# Shaping an antibody Fv against a virion structural protein

The target, a virion structural protein: MILRQLGSNQTELSLNNGNSIFFSYETPVAGFDAEDGFFKTETYYSKTTSRHINQYFKHVDENDINVVPDEYIVALVNHDVK

The starting antibody Fv: VH: QVQLQESGPGLVKPSETLSLTCTVSGFSENFHFLHWVRQAPGKGLEWLGVIFFGEVSYYNTPFTSRLTISVDTSKNQFSLKLSSVTAADTAVYYCARSRLSHGFHWGQGTLVTVSS VL: EIVLTQSPDFQSVTPKEKVTITCRASQSVGNRLHWYQQKPDQSPKLLIKHYSTLESGIPSRFSGSGSGTDFTLTINSLEAEDAATYYCQQSYLIPATFGQGTKLEIK

This is the structural model for those sequences.
């Protein structure tokens, strides 16, 4: 796995299975599922977190981004990191 | 590829609990969404709820107090329990599977009649 | 929840004619709109995924189009076997929701 700083308080974790998890501060809020594509949280956290998510997807068509509950992202993290 | 098969009693008495099981061939713990949907005779499709990999359940609002969805990964099964049934719960019940944001692949359905 | 409204509720059509069925969402669902065919006493069958992508094994006379809130299922040169009820479904948000259905009959 590879941990990459994309900006201030913006971190991407890339996993060997092709999945990626994007963190705003310490919160997993978006990412890429190798089978199902891009995803982001349905939850509003803050204007700053929304800006971080928008920057993460600046080159991605919004129609290609799945909106998911936070529990999906947490489950993905727990499954893939272990 | 992936096949789903519903099983359970076809007749349930009012006020009792409707209990169904779906057997999923090729069951995997990776992020499969497992759904229950029902269709009353002559009516449209009604989404009941979803569970993904035994961890998170979401139920449609009318069913939050009566519905439980659970997974038994050792048997490649997931189940529906709907408590306090009435005649309005008579329907064909389908289990279905999807990937994130993909369409559903359906089981064959099983008719459950709620009658005294 | 996202409400999907189909039009028409019922249509009787001559074989070999073109058929269109519409689905309107109460808010944008992106490309997360799917179409199903359901014949009497059968489970629904996936026809079109992600509004325009034909599922494997589905005849090329079926097609989907649209964007955001307005989607169309088209059957070019209708066949007798296409008599069925058709549903749209969104997978953009939980709870998943279905249109009310469109029953298609052959004259």
């Amino acid at each position: 796995m590879i941990l990459r700083q994309l900006g201030s308080n913006q971190t991407e974790l890339s996993l060997n299975n092709g999945n990626s998890i994007f963190f705003s501060y310490e919160t997993p809020v978006a990412g890429f599922d190798a089978e199902d594509g891009f995803f982001k949280t349905e939850t509003y956290y803050s204007k700053t977190t929304s800006r971080h998510i928008n920057q993460y997807f600046k080159h991605v068509d919004e129609n290609d981004i799945n909106v998911v509950p936070d529990e999906y992202i947490v489950a993905l993290v727990n499954h893939d990191v272990k | 590829q992936v096949q789903l098969q519903e099983s359970g009693p076809g007749l349930v008495k009012p006020s009792e609990t409707l209990s169904l099981t779906c057997t999923v061939s090729g069951f995997s713990e990776n992020f499969h969404f497992l759904h229950w949907v029902r269709q009353a005779p002559g009516k449209g499709l009604e989404w009941l709820g979803v569970i993904f990999f035994g961890e998170v359940s979401y139920y449609n609002t009318p069913f939050t107090s009566r519905l439980t969805i659970s997974v038994d990964t050792s048997k490649n099964q997931f189940s529906l329990k709907l408590s306090s049934v009435t005649a309005a719960d008579t329907a064909v019940y389908y289990c279905a599977r999807s990937r994130l944001s993909h369409g559903f692949h359906w089981g064959q359905g099983t008719l459950v009649t709620v009658s005294s | 929840e996202i409400v999907l409204t189909q039009s028409p509720d019922f249509q009787s059509v001559t074989p070999k004619e073109k058929v269109t069925i519409t689905c309107r969402a109460s808010q944008s669902v992106g490309n997360r709109l799917h179409w199903y065919q359901q014949k009497p006493d059968q489970s629904p069958k996936l026809l079109i995924k992600h509004y325009s992508t034909l599922e494997s094994g589905i005849p090329s006379r079926f097609s989907g189009s649209g964007s955001g809130t307005d989607f169309t299922l088209t059957i070019n040169s209708l066949e007798a076997e296409d008599a069925a009820t058709y549903y749209c479904q969104q997978s953009y948000l939980i709870p998943a929701t279905f249109g009310q259905g469109t029953k298609l009959e052959i004259k």

The site includes the target's acidic Glu35 and Asp36, a short helix around Asn63, a strand from Asn66 to Val68 and, beyond Pro69, a helix running from Glu71 to His79.

Antibody residues are marked HC (heavy chain) or LC (light chain), and unmarked residues belong to the target. Numbering is sequential along each chain. Each design is compared with its parent, the best design so far. All structures and outcomes here are a structural model's predictions, plausible but untested by experiment.

## The strand and the start of the Tyr72 helix

Problem: What comes of valine in place of HC Phe31 and asparagine in place of LC Arg32?

Solution: Predicted binding is reduced. HC Phe31 has no consistent partner in the parent, but LC Arg32, in CDR-L1, hydrogen-bonds to Asn66 and the backbone of Asn63. Asparagine may be too short to do the same, although the variant cannot be placed reliably on the target.

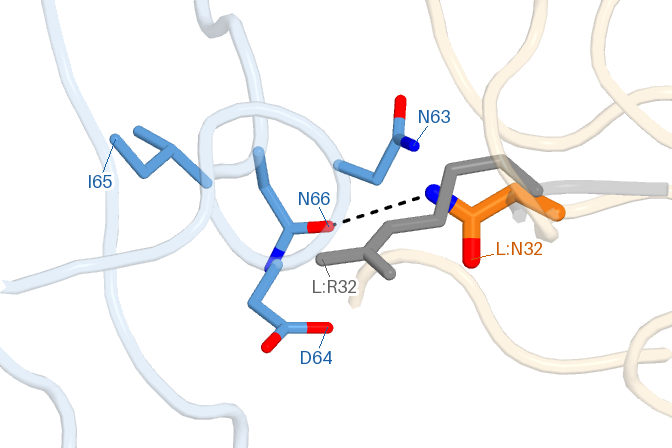
Asparagine in place of LC Arg32 near target Asn63 and Asn66, with the old side chain gray, the new one orange and target residues blue. The close-ups each come from a single predicted structure, whose polar contacts are dashed; the text counts only contacts that most of the models share.

Problem: How does the Fv fare with leucine in place of HC Phe52 and tyrosine in place of HC Leu100?

Solution: It comes out behind in the prediction. HC Phe52, in CDR-H2, rests against Tyr72, while HC Leu100, in CDR-H3, nestles among Asp36, Asn66, Val68 and Tyr72. The new arrangement is uncertain, but losing one ring or crowding in another could be responsible.

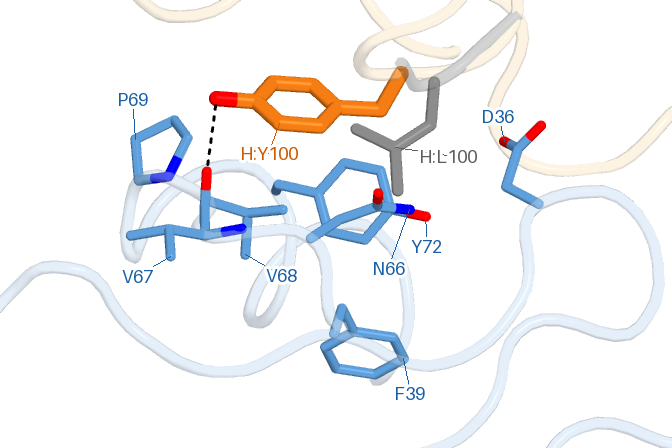
Tyrosine in place of HC Leu100, near target Asp36, Asn66, Val68 and Tyr72.

Problem: What about tryptophan in place of HC Ser101 and valine in place of LC Arg32?

Solution: The pair is predicted to be very harmful. Both original residues hydrogen-bond to Asn66. No dependable structure emerges, but valine's side chain cannot form such bonds, and tryptophan may not fit where serine does.

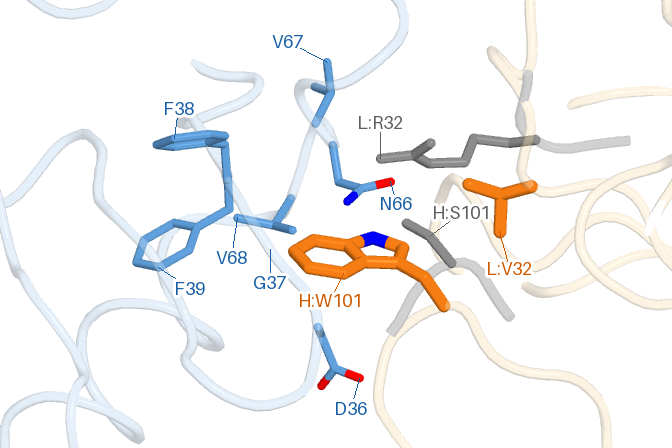
Tryptophan in place of HC Ser101 and valine in place of LC Arg32, near target Asp36 and Asn66.

Problem: What follows from tyrosine in place of HC Phe52 and lysine in place of LC Leu93?

Solution: This design falls behind in the prediction. The parent's residues lie against Tyr72 and Val67, respectively. Adding a hydroxyl and a charge may disturb these largely nonpolar contacts, though the variant's position is unresolved.

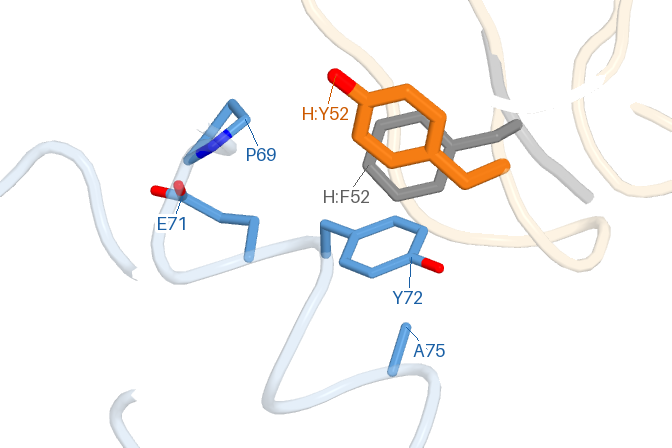
Tyrosine in place of HC Phe52, near target Pro69, Glu71 and Tyr72.

Problem: And if tyrosine in place of HC Phe52 accompanies glycine in place of HC Arg99?

Solution: Predicted binding is again reduced, with no trustworthy placement. Glycine removes the side chain that forms a salt bridge with Glu35 and leans on Asp36. The tyrosine beside Tyr72 may also contribute, but it is never tested alone.

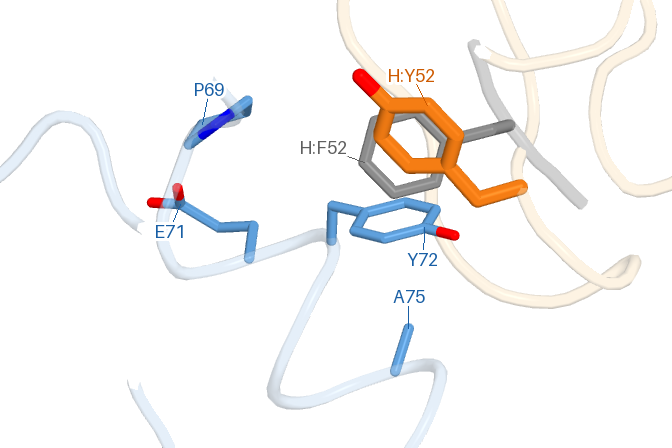
Target Pro69, Glu71, Tyr72 and Ala75 around tyrosine in place of HC Phe52.

## The Asn63 edge and CDR-H3

Problem: What is the effect of threonine in place of HC Leu100 and glutamine in place of LC Asn31?

Solution: Together they are predicted to be harmful, so the starting Fv remains the parent. LC Asn31 only grazes Asn63, making the well-surrounded HC Leu100 the likelier source. The new contacts are unclear, but threonine's hydroxyl may be a poor match for Val68 and Tyr72.

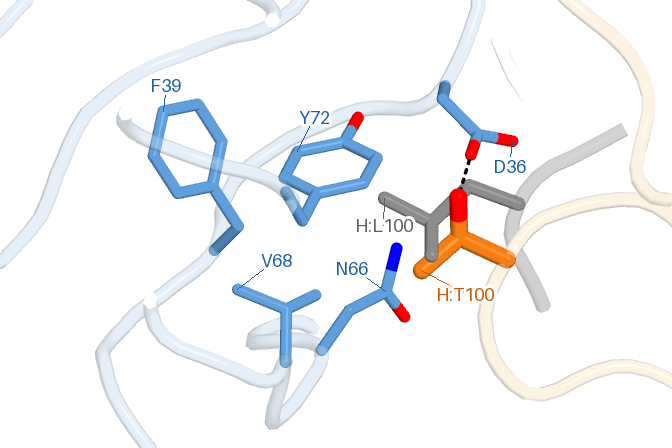
Threonine in place of HC Leu100, near target Asp36, Val68 and Tyr72.

Problem: What happens with asparagine in place of LC Gly30 and arginine in place of LC Asn31?

Solution: Predicted binding is improved, and this design becomes the parent. Both old residues merely brush Asn63. Now LC Arg31 lies against it, while LC Asn30 skims Glu62, Asn63 and Ile65. Longer reach and a positive charge may suit this acidic edge, though neither substitution can be credited alone.

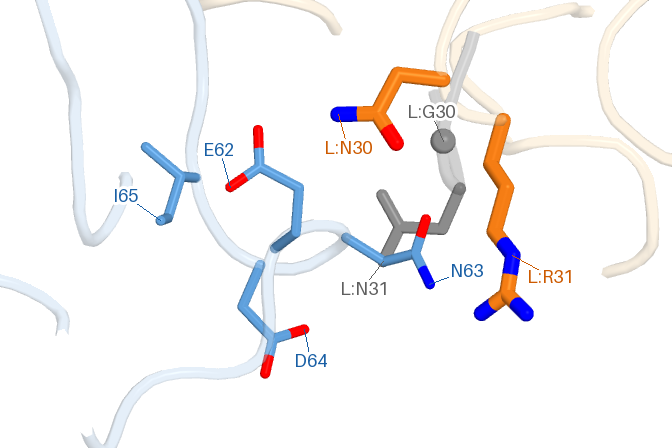
Asparagine in place of LC Gly30 and arginine in place of LC Asn31, near target Glu62 to Ile65.

Problem: How do histidine in place of HC Val56 and tyrosine in place of HC Leu100 perform?

Solution: They come out far behind in the prediction. HC Val56 makes only glancing contact with Glu71 and Ala75, whereas HC Leu100 still sits between Asp36 and the strand. No reliable structure results, but a second setback with this tyrosine suggests limited room.

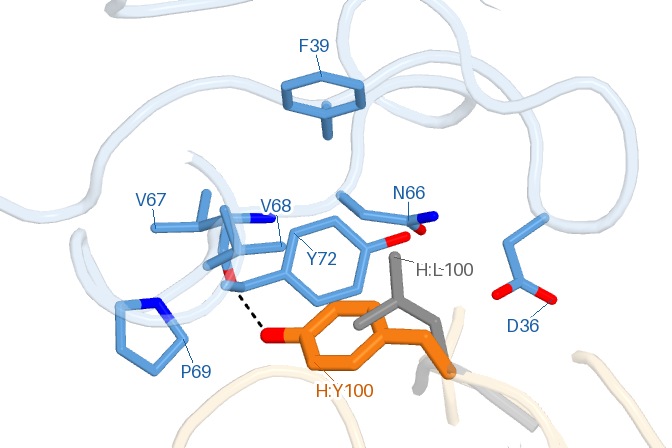
Tyrosine in place of HC Leu100, beside target Asp36, Asn66 and Tyr72.

Problem: What comes of leucine in place of HC Phe33 and valine in place of HC Leu100?

Solution: Predicted binding is greatly improved, and both substitutions pass into the new parent. HC Leu33, in CDR-H1, keeps the contact with Tyr72. HC Val100 gives up Val68 and Tyr72, stays against Asp36 and Asn66, and hydrogen-bonds to Asp36 through its own backbone.

Nearby, HC His32 settles against Glu35 and Asp36, hydrogen-bonding to the latter. HC Tyr58 loses its hydrogen bond to Glu71, and HC Arg99 loses a salt bridge it makes with Asp36 in the previous parent. The two smaller side chains may together let the loops seat better against the acidic patch.

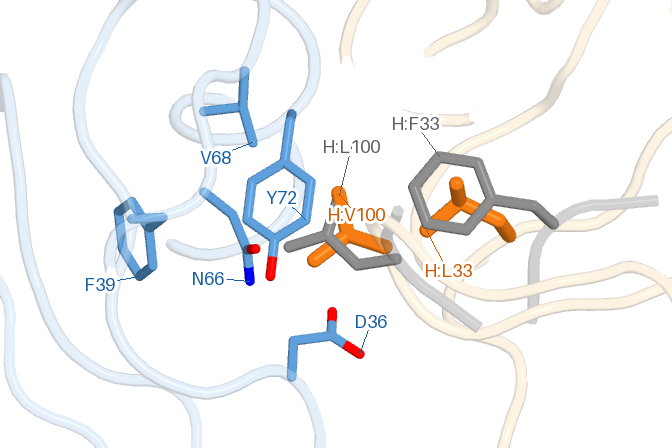
Valine in place of HC Leu100 and leucine in place of HC Phe33, near target Asp36, Asn66 and Tyr72.

## Light-chain contacts and the helix face

Problem: What about methionine in place of LC Arg32 and phenylalanine in place of LC Tyr92?

Solution: Predicted binding is sharply reduced. LC Phe92, in CDR-L3, preserves the contact with Val67, but LC Met32 only brushes Asn63 and Asn66. Losing arginine's hydrogen bonds to them is the likelier cause, suggesting that length alone is insufficient.

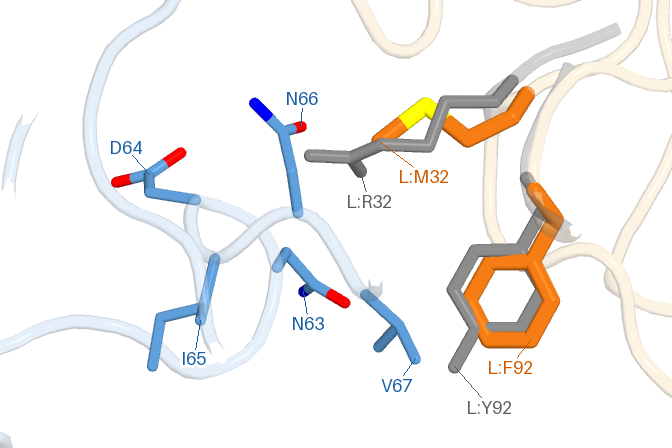
Methionine in place of LC Arg32 and phenylalanine in place of LC Tyr92, near target Asn63, Asn66 and Val67.

Problem: Where do glutamate in place of HC Phe53 and asparagine in place of LC Arg32 leave the design?

Solution: It lands far behind in the prediction, without a credible placement. In the parent, HC Phe53, in CDR-H2, covers Tyr72, Ala75, Leu76 and His79. A carboxylate probably suits this mostly nonpolar face poorly, and the arginine's hydrogen bonds are also at risk.

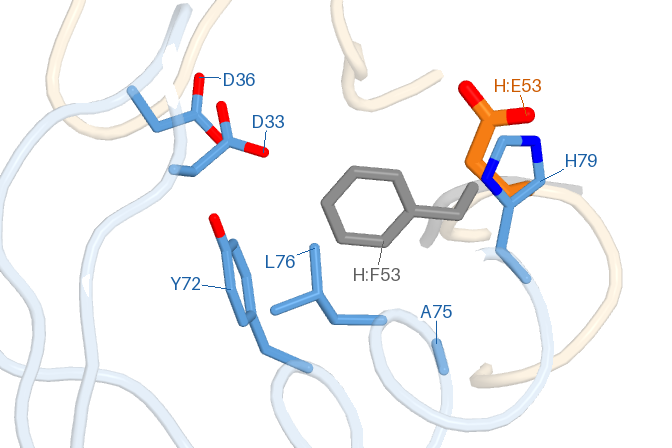
Glutamate in place of HC Phe53, overlaid on the parent's pose near target Tyr72, Leu76 and His79.

Problem: What results from serine in place of HC Asn30 and glycine in place of HC Phe52?

Solution: The combination is predicted to be very harmful. HC Asn30 scarcely reaches Glu35, whereas HC Phe52 presses against Pro69, Glu71 and Tyr72. Removing the ring could leave a gap and loosen the loop, though the resulting geometry is uncertain.

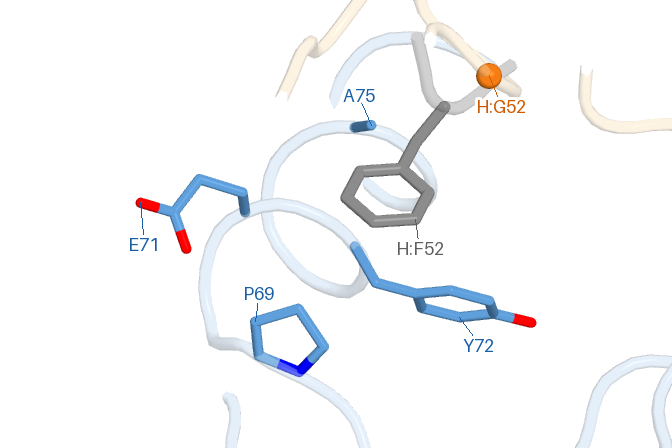
Glycine in place of HC Phe52, overlaid on the parent's pose near target Pro69, Glu71 and Tyr72.

Problem: How does the Fv respond to serine in place of LC Arg32 and histidine in place of LC Leu93?

Solution: Predicted binding is reduced. Serine loses the hydrogen bonds to Asn63 and Asn66, and histidine trades leucine's packing against Val67 for faint contact with Glu42 and Val67. LC Arg31 gains a salt bridge with Asp64, apparently too little to compensate.

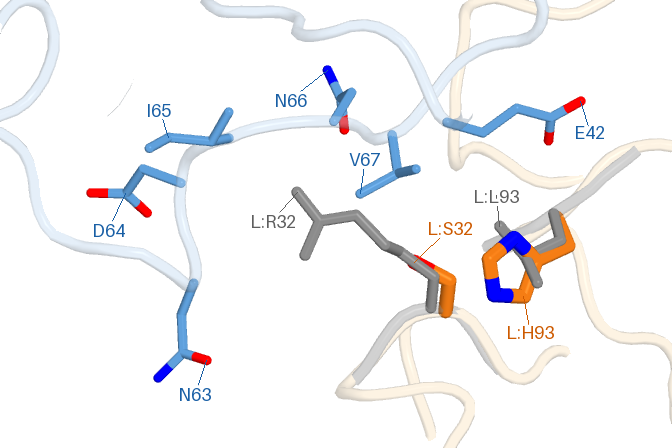
Serine in place of LC Arg32 and histidine in place of LC Leu93, near target Asn63, Asn66 and Val67.

Problem: What happens with tyrosine in place of HC His32 and glycine in place of HC Phe53?

Solution: The prediction puts this design far behind. Neither new residue holds a steady contact, whereas histidine engages Glu35 and Asp36 and phenylalanine covers the helix. HC Glu55 also leaves Ala75 and His79, and HC Val56 leaves Val74. HC Phe31 moves onto Tyr72, Ala75 and Leu76, seemingly an inadequate replacement.

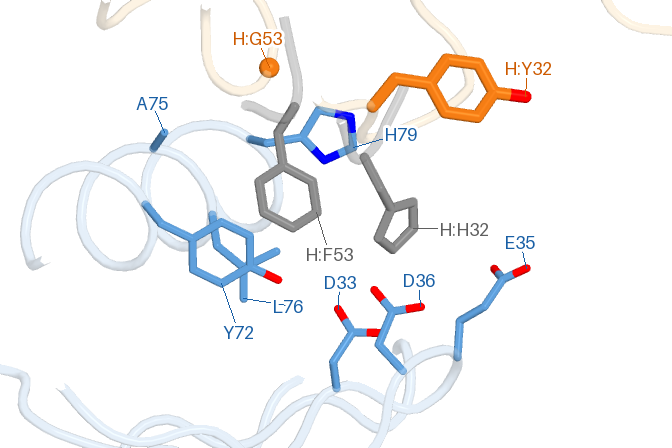
Glycine in place of HC Phe53 and tyrosine in place of HC His32, near target Glu35, Asp36 and Tyr72.

Problem: What is the effect of valine in place of HC Phe53 and methionine in place of HC Glu55?

Solution: Predicted binding is greatly reduced. In the parent, HC Glu55 lies along Ala75, Asn78 and His79, adjoining the patch under HC Phe53. Valine may be too small to span that patch, but without a dependable structure the two effects cannot be separated.

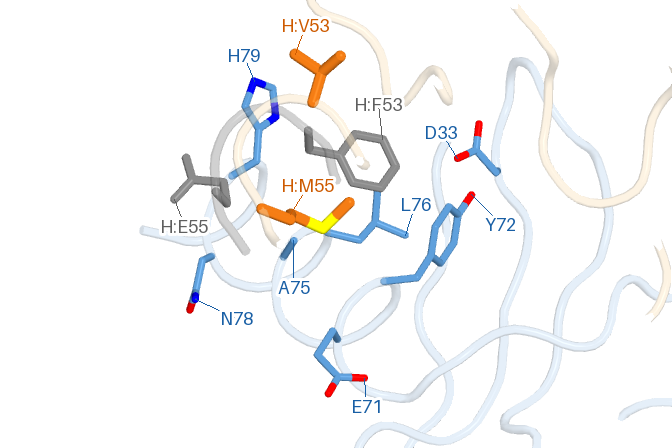
Methionine in place of HC Glu55 and valine in place of HC Phe53, overlaid on the parent's pose near target Ala75, Asn78 and His79.

Problem: What follows from tyrosine in place of HC Phe53 and histidine in place of LC Asn30?

Solution: The design comes out far behind in the prediction. Yet HC Tyr53 keeps the helix contacts and adds hydrogen bonds to Asp33 and Tyr72, while LC His30 turns a light touch on Asn63 into a hydrogen bond. The contacts do not explain this result.

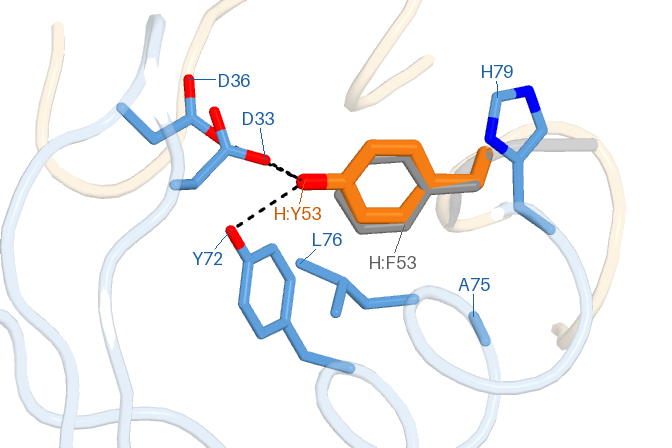
Tyrosine in place of HC Phe53, near target Asp33, Tyr72 and His79.

## The whole interface

The best design carries HC Leu33, HC Val100, LC Asn30 and LC Arg31. It comes out far ahead of the starting Fv in the prediction, with a confidently modelled interface.

Its sequence: VH: QVQLQESGPGLVKPSETLSLTCTVSGFSENFHLLHWVRQAPGKGLEWLGVIFFGEVSYYNTPFTSRLTISVDTSKNQFSLKLSSVTAADTAVYYCARSRVSHGFHWGQGTLVTVSS VL: EIVLTQSPDFQSVTPKEKVTITCRASQSVNRRLHWYQQKPDQSPKLLIKHYSTLESGIPSRFSGSGSGTDFTLTINSLEAEDAATYYCQQSYLIPATFGQGTKLEIK

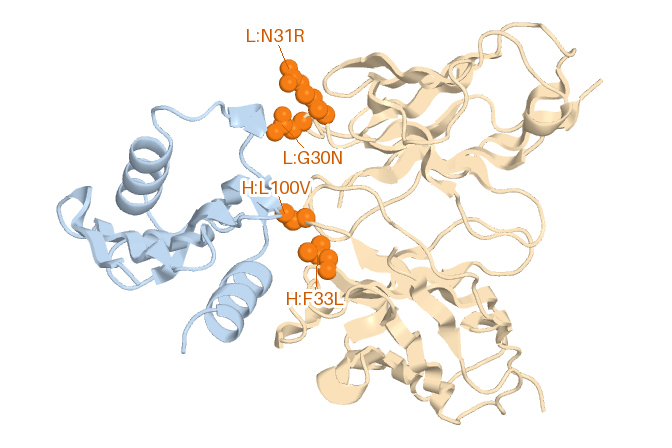
The final complex, with the target pale blue, the Fv pale orange and the substituted side chains as orange spheres.

At the acidic patch, the predictions favor compact, nonpolar HC Val100, paired with HC Leu33 on Tyr72. HC His32 and the valine's backbone hydrogen-bond to Asp36, with HC Arg99 against Glu35. Around Asn63 and Asn66, they favor polar partners: small HC Ser101, long, hydrogen-bonding LC Arg32, and LC Asn30 together with LC Arg31.

Elsewhere they favor broad, mostly nonpolar packing. LC Tyr92, LC Leu93 and LC Ile94 cover Val67 and Pro69, while HC Phe52 and HC Phe53 lie on the helix, supported by HC Glu55, HC Val56 and HC Tyr58.

Because substitutions come in pairs, individual preferences remain inferences. Still, the predictions argue against replacing LC Arg32, putting bulky rings at HC positions 100 and 101, or making HC Phe52 and HC Phe53 smaller or more polar.